Side-chain replacements in a minibinder against a DnaB-like helicase N-terminal domain

The target, a DnaB-like helicase N-terminal domain-containing protein from the Terrabacteria group (possibly just one domain of it): LRTQPQDIQAEQSVLGAIFIDERKLVFVREFIEPADFFKYAHRLIFKAMIDLADRGDAIDATTVRNILDSQGDLQNIGGLSYLAEVINSVPTSANAEYYAKIVSEKAVLRRLIAV

The starting 94-residue minibinder: QLEKIADKLLKLIKKKSNGEMTTKEFKKIAKEFEKEIKKEDKNHHGGEDDEDDPEYEALKKKFYQLMSLLELVTEEQKDKKRRRRRRRRRRRRR

Here is the predicted structure of the unmutated complex.
Amino acid sequence: LRTQPQDIQAEQSVLGAIFIDERKLVFVREFIEPADFFKYAHRLIFKAMIDLADRGDAIDATTVRNILDSQGDLQNIGGLSYLAEVINSVPTSANAEYYAKIVSEKAVLRRLIAV
Amino acid sequence: QLEKIADKLLKLIKKKSNGEMTTKEFKKIAKEFEKEIKKEDKNHHGGEDDEDDPEYEALKKKFYQLMSLLELVTEEQKDKKRRRRRRRRRRRRR
């Protein structure tokens, strides 16, 4: 079986950076979309952040949790403890674009391998 | 210093989510963490360099996000407890 390109820590770091500074979502979205995340939980979290931004709502732990819970997805991502783990994965939001480029590169490689 | 406080908060959130911590223990630990944050704020405001520190502000936001999650975990435990009591009473009275 082929090794699937991925970087779970980079994915967590992107999401954590947005929790710390929601304005980073705009810059991160220039590089990635939900399907670019390897871990399904991360796809759901990022999609929730996009939905909040599209509504003009704040992006924080509470608002993301509320969307995921209303969709029946909160336990599927690992509950509140996983959201806390994601938030704690980075010390700052400063490198959000750097990690987003890594996530994008891994997603491109996965698409090339799937052919 | 704030990074270590955030690591402690993550561990507390995991313990509370697993039901390993009572509401009394949660409140005591939450007060201890509030004290530590106020102490760190005094150190940054009372120093010779009064300029904003973006890294410190980012860590404060991280801490408040984790505190918000800890409160949500506590509310979920209370709601589950109430629902189990109501369901047990209804089943026994059929």

The site was mostly helical, with a hydrophobic patch around target A61, L80, L83, A84 and I87, bordered by polar R65, E85 and N88. Binder helix 3 lay across the patch, while helix 1 met target A84, E85 and N88. The structures and outcomes described here were all computed, and none was measured. Every replacement was in the binder, and target residues are labelled as such.

1. With L10->V and E76->D, the first mutant scored about the same as the starting design, which remained the running best. On helix 1, the smaller valine kept target A84 and N88 but lost E85. On helix 3, aspartate preserved the salt bridge to target R65 while giving up target L80.

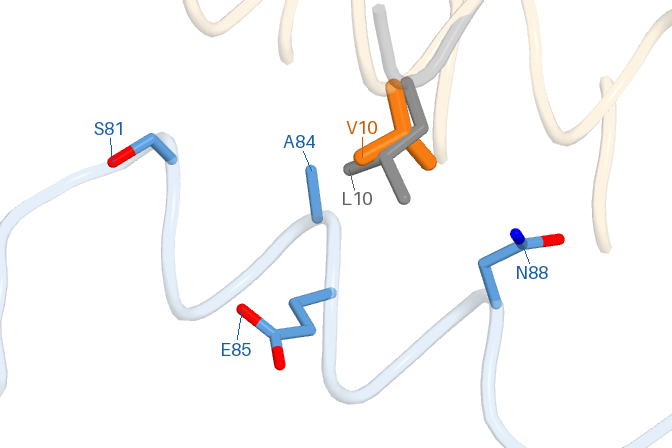
L10->V beside target A84, E85 and N88, with the old side chain gray, the new one orange and target residues blue. Here and below, any dashes link polar atoms that lie close in one sampled model; the text counts only contacts that most of the models share.

2. S17->Y with E55->K left predicted binding essentially unchanged, and neither was kept. Tyrosine on helix 1 rested against target S81, which serine had only grazed. Position 55 on helix 3 hardly reached target T92 with either charge.

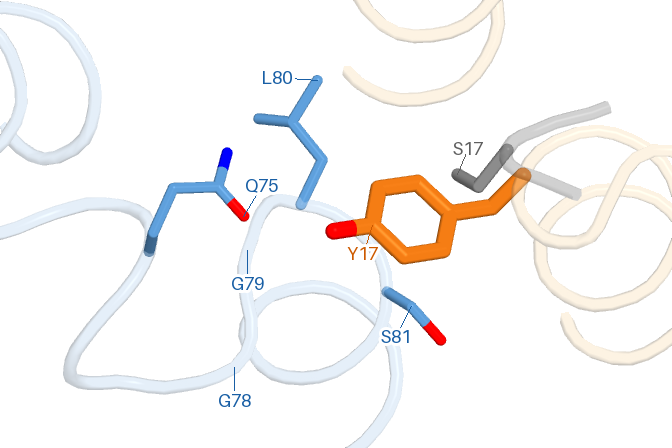
S17->Y near target G78, G79, L80 and S81.

3. Q65->M and L69->F, both on helix 3, also scored level with the running best and were dropped. Phenylalanine added target F19, L80 and I87 to leucine's contacts, but methionine gave up glutamine's hydrogen bonds to the backbone of target F19 and A61. Gains and losses may have cancelled.

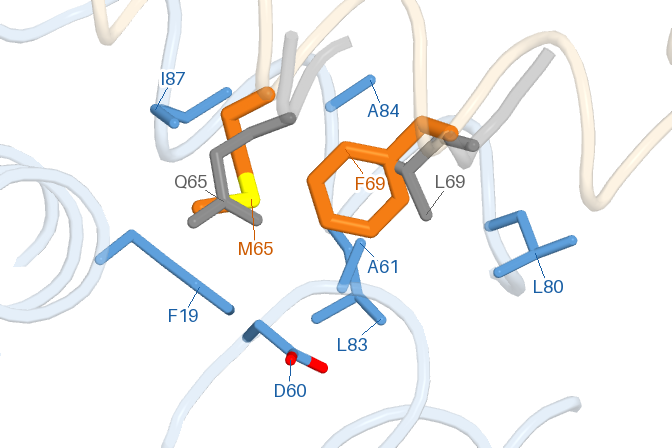
L69->F and Q65->M among target F19, A61, L80, L83 and I87.

4. The mutant with L10->V and Q65->F was predicted to bind more tightly and became the running best. F65 traded the backbone hydrogen bonds for packing against target F19, D60, A61, L83 and I87, while V10 again lost target E85. A ring filling this largely nonpolar surface seemed the likelier cause, although it was never tested alone.

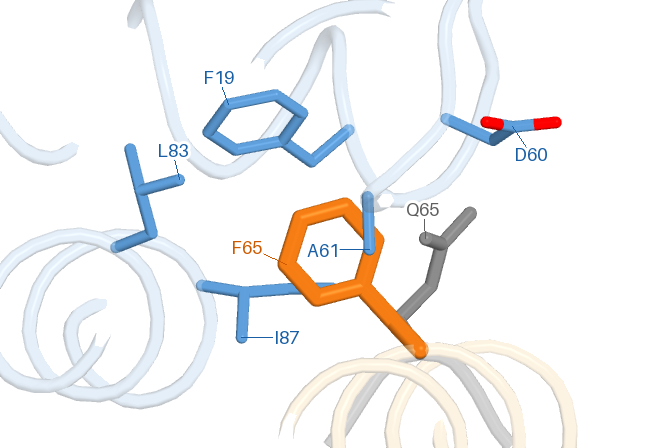
Q65->F among target F19, D60, A61, L83 and I87.

5. A6->T with F65->Y was inferior by the score. Threonine on helix 1 gained a hydrogen bond to target N88, and tyrosine made one to the backbone of target F19 but lost target L83. The hydroxyl may have shifted the ring, costing more in packing than the new bonds returned.

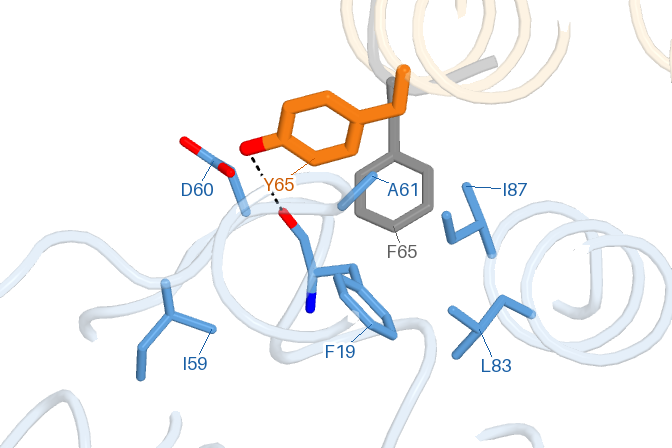
F65->Y with target F19, A61, L83 and I87.

6. Introducing I13->W and L66->F weakened predicted binding. Tryptophan on helix 1 reached target L80, while F66 on helix 3 met the same target A84 and I87 as leucine. Binder D7, V10 and K14 each lost a contact, suggesting that the added bulk displaced helix 1.

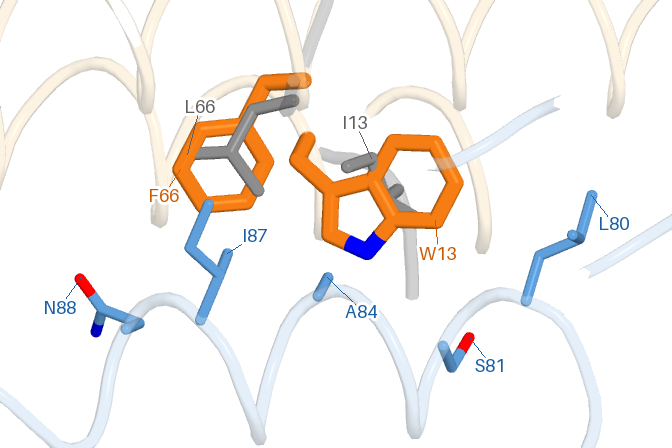
I13->W and L66->F beside target L80, S81, A84 and I87.

7. The D7->N and V73->F mutant was predicted to bind more weakly. Asparagine on helix 1 kept the hydrogen bond to target N88, and phenylalanine on helix 3 touched only target L80, as valine had. The contacts did not explain the decline.

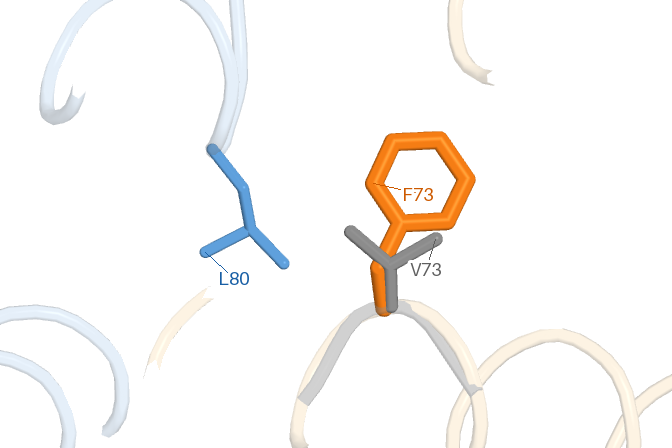
V73->F next to target L80.

8. A6->V with E76->D was superior by the score, and both were carried forward. Position 6 stayed at the fringe of target N88. E76 only skimmed target R65 in the running best, and the shorter aspartate restored the salt bridge. Binder K62 also gained contact with target I20 and a hydrogen bond to target N88. E76->D may have offered less in mutant 1 because the bridge already existed there.

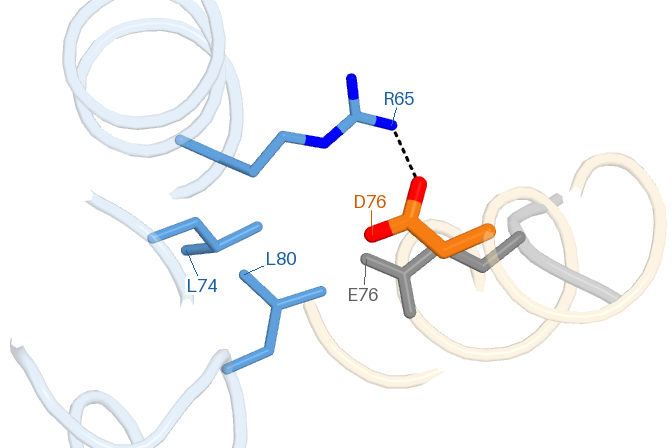
E76->D near target R65, L74 and L80.

9. With V6->Y and D76->Y, the design was predicted to bind far more weakly. Y6 still made little contact. Y76 exchanged the salt bridge with target R65 for a hydrogen bond to target Q75, probably a poor substitute for the charge pair, and binder K62 lost its hydrogen bond to target N88.

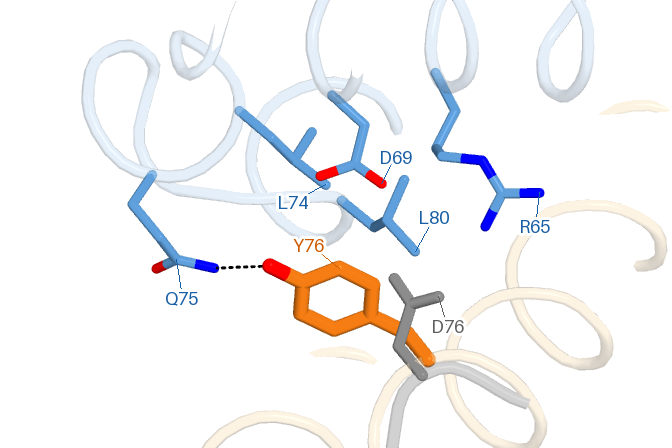
D76->Y near target R65, Q75 and L80.

10. I13->V and S17->Q tightened predicted binding, giving a new running best. Valine kept isoleucine's contacts with target S81 and A84. Glutamine reached much farther than serine, lying against target G79 and hydrogen bonding to the backbone of target G78, L80 and S81, as well as the S81 side chain. An amide suits exposed backbone where a loop enters a helix, so this network plausibly drove the gain, though V13 may have contributed.

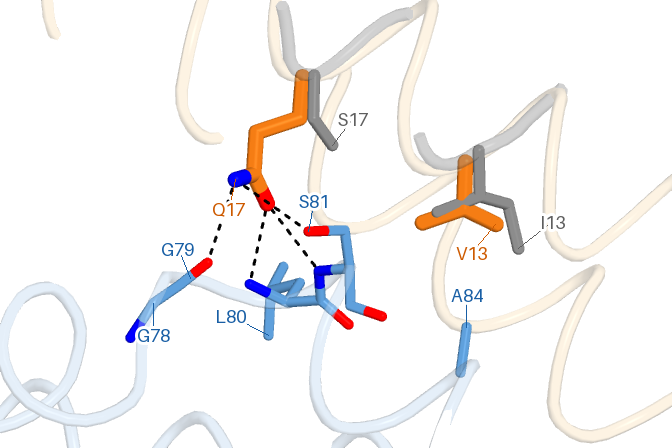
S17->Q and I13->V beside target G78, G79, L80, S81 and A84.

11. K14->T with L69->W was far inferior by the score. K14 on helix 1 had touched target S81, and L69 had sat among target A61, L80, L83 and A84. The mutant could not be placed reliably on the target. Tryptophan may have been too large for a central position that had accommodated phenylalanine in mutant 3.

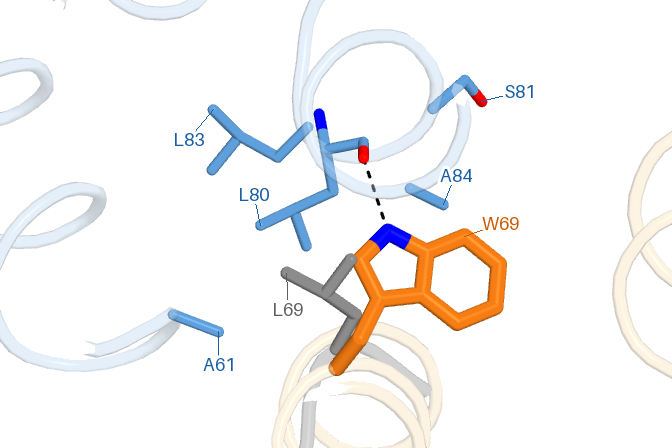
L69->W with target A61, L80, L83 and A84.

12. The mutant carrying E55->I and F65->L was predicted to bind more weakly. Isoleucine drew back from target T92, which E55 now contacted. Leucine kept target F19, D60 and I87 but missed A61 and L83, apparently covering the patch less fully than the ring.

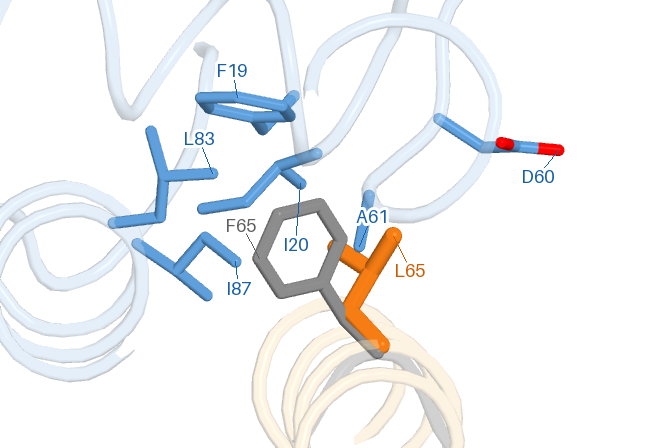
F65->L among target F19, D60, A61, L83 and I87.

13. Pairing E55->I with F65->M was also inferior by the score. I55 again scarcely met target T92, and methionine held target F19, A61 and I87 while losing D60 and L83. Hydrophobicity alone seemed insufficient at position 65, although E55->I could have contributed to both declines.

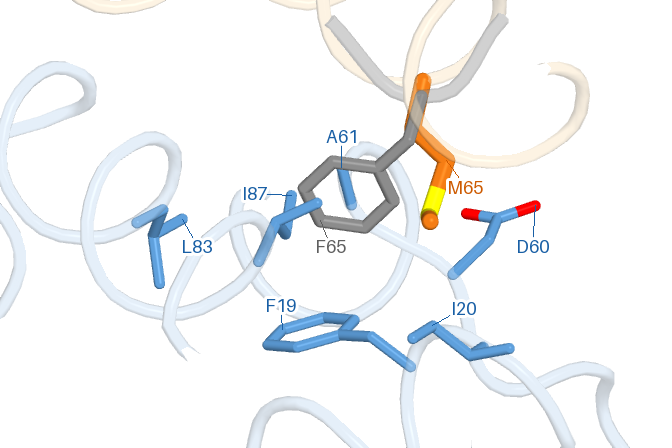
F65->M among target F19, D60, A61, L83 and I87.

14. Q17->S with L66->W made predicted binding much weaker. No dependable bound arrangement emerged, so the new contacts were unknown. Serine had earlier lacked glutamine's hydrogen bond network, and tryptophan may have crowded the spot where leucine met target A84.

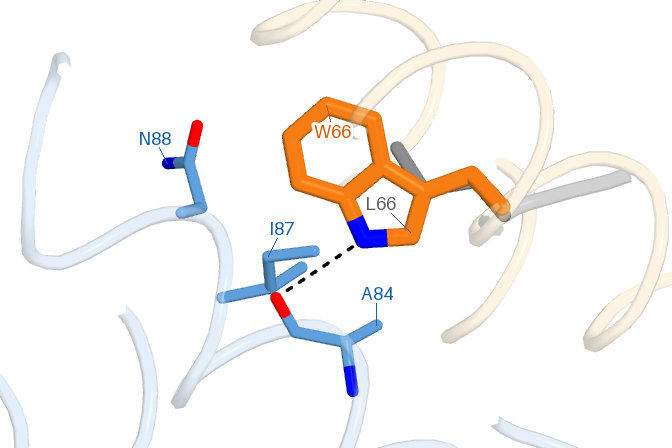
L66->W beside target A84, I87 and N88.

15. K61->E and L66->F gave a mutant far inferior by the score. Position 61 on helix 3 still touched target I20 after the charge reversal. F66 spread from target A84 onto I87 and N88, while binder D7 and K62 lost hydrogen bonds to target N88 and binder V10 left target A84. The resemblance to mutant 6 suggested that a ring at position 66 disturbed its neighbours.

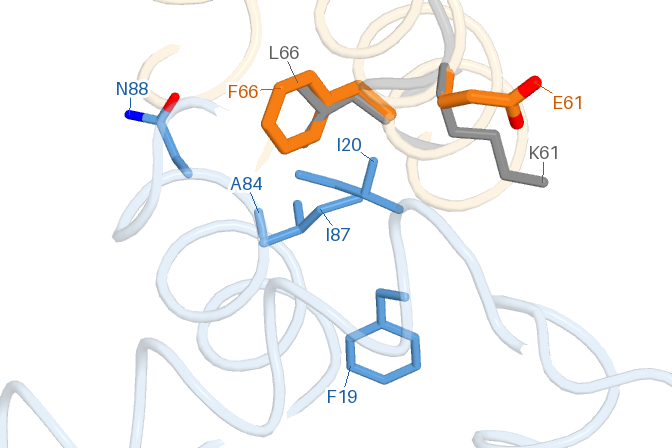
L66->F and K61->E with target I20, A84, I87 and N88.

16. E57->K with K78->D made no appreciable difference to the score, and neither was retained. Both helix 3 positions had lacked stable target contacts. D78 still had none, and K57 approached the like-charged target R23 without an evident penalty.

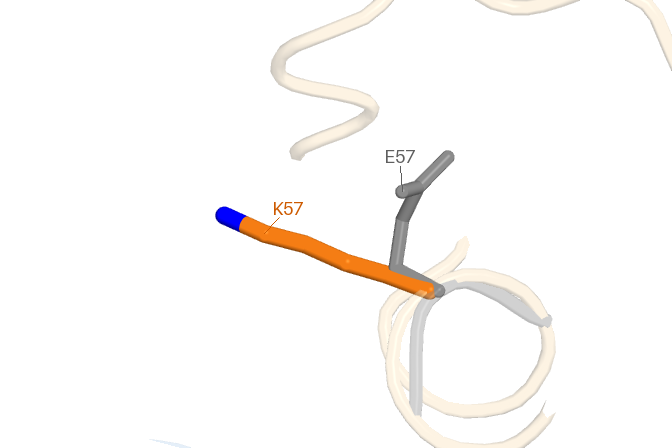
E57->K, with no target residue close enough to be drawn.

17. The F65->Q and L72->D mutant was predicted to bind far more weakly. Glutamine recovered its backbone hydrogen bonds but lost the ring's packing against target F19 and L83. On helix 3, D72 gained a hydrogen bond to target T62 and a salt bridge to target R65, but lost target A61. The polar bonds probably could not repay the lost hydrophobic burial and the cost of shedding water.

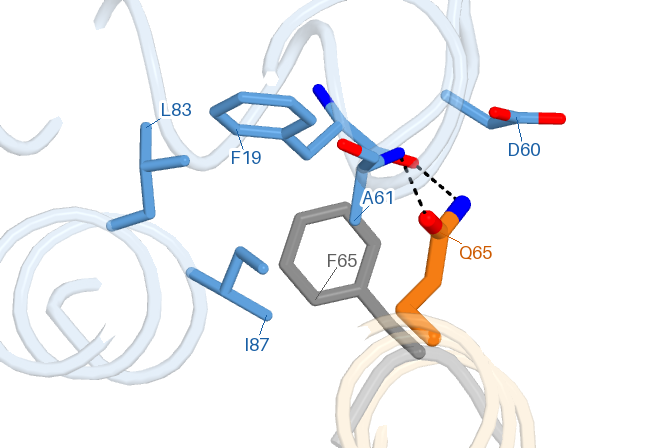
F65->Q among target F19, D60, A61, L83 and I87.

18. K62->T with L72->H was markedly inferior by the score. K62 on helix 3 had touched target I20 and I87 and hydrogen bonded to target N88 and the V90 backbone, while L72 had covered target A61, T62 and R65. The modelled complex was too uncertain to interpret, but threonine's short reach or histidine's polarity could have been responsible.

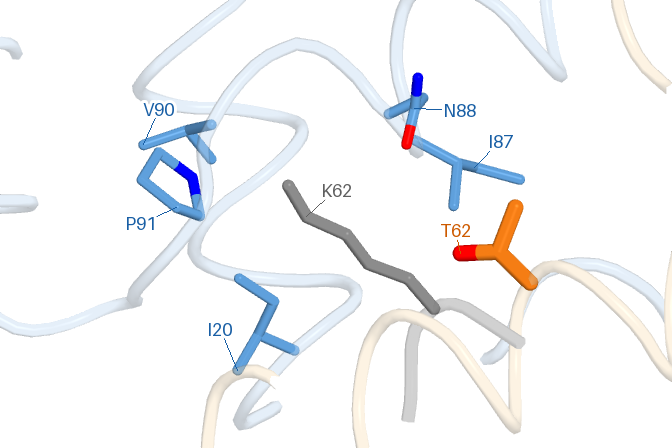
K62->T near target I20, I87, N88 and V90.

19. E55->K and L72->I scored on a par with the running best, which stayed unchanged. Lysine loosened the contact with target T92. Isoleucine kept all of leucine's partners and added target L80, suggesting that position 72 tolerated another aliphatic shape.

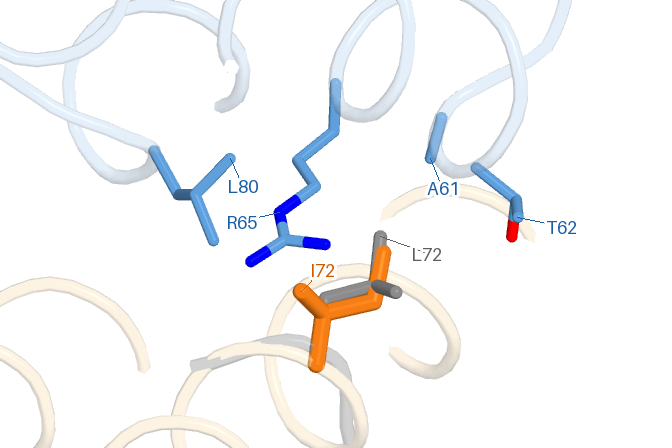
L72->I beside target A61, T62, R65 and L80.

The best design overall came from mutant 10 and carried A6->V, L10->V, I13->V, S17->Q, Q65->F and E76->D. It had a confidently modelled interface and was predicted to bind far more tightly than the start.

Its sequence: QLEKIVDKLVKLVKKKQNGEMTTKEFKKIAKEFEKEIKKEDKNHHGGEDDEDDPEYEALKKKFYFLMSLLELVTEDQKDKKRRRRRRRRRRRRR

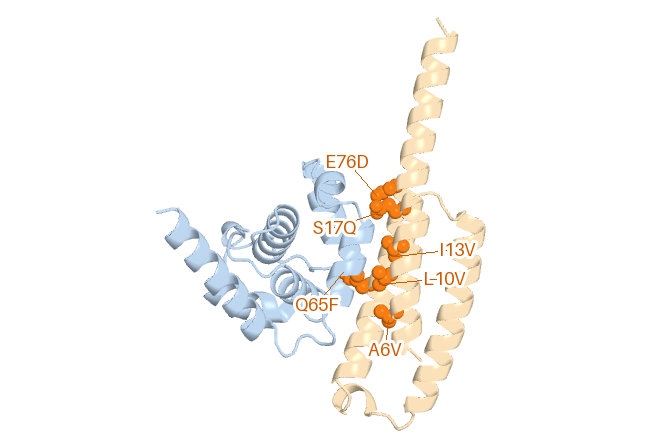
The whole final complex, with the target pale blue, the binder pale orange and side chains that differ from the start as orange spheres.

Against this target, the predictions favored a hydrophobic centre on binder helix 3: phenylalanine at 65 against target F19, A61, L83 and I87, leucines at 66 and 69, and leucine or isoleucine at 72. Around it they favored polar anchors, namely glutamine at 17 for the target backbone from G78 to S81, aspartate at 76 for target R65, and D7 and K62 for target N88. They disfavored aromatics at 66, tryptophan at 69, non-aromatic or hydroxyl-bearing substitutes for F65, polar residues at 72 and removal of the anchors. Because replacements always came in pairs, each of these preferences remained an inference.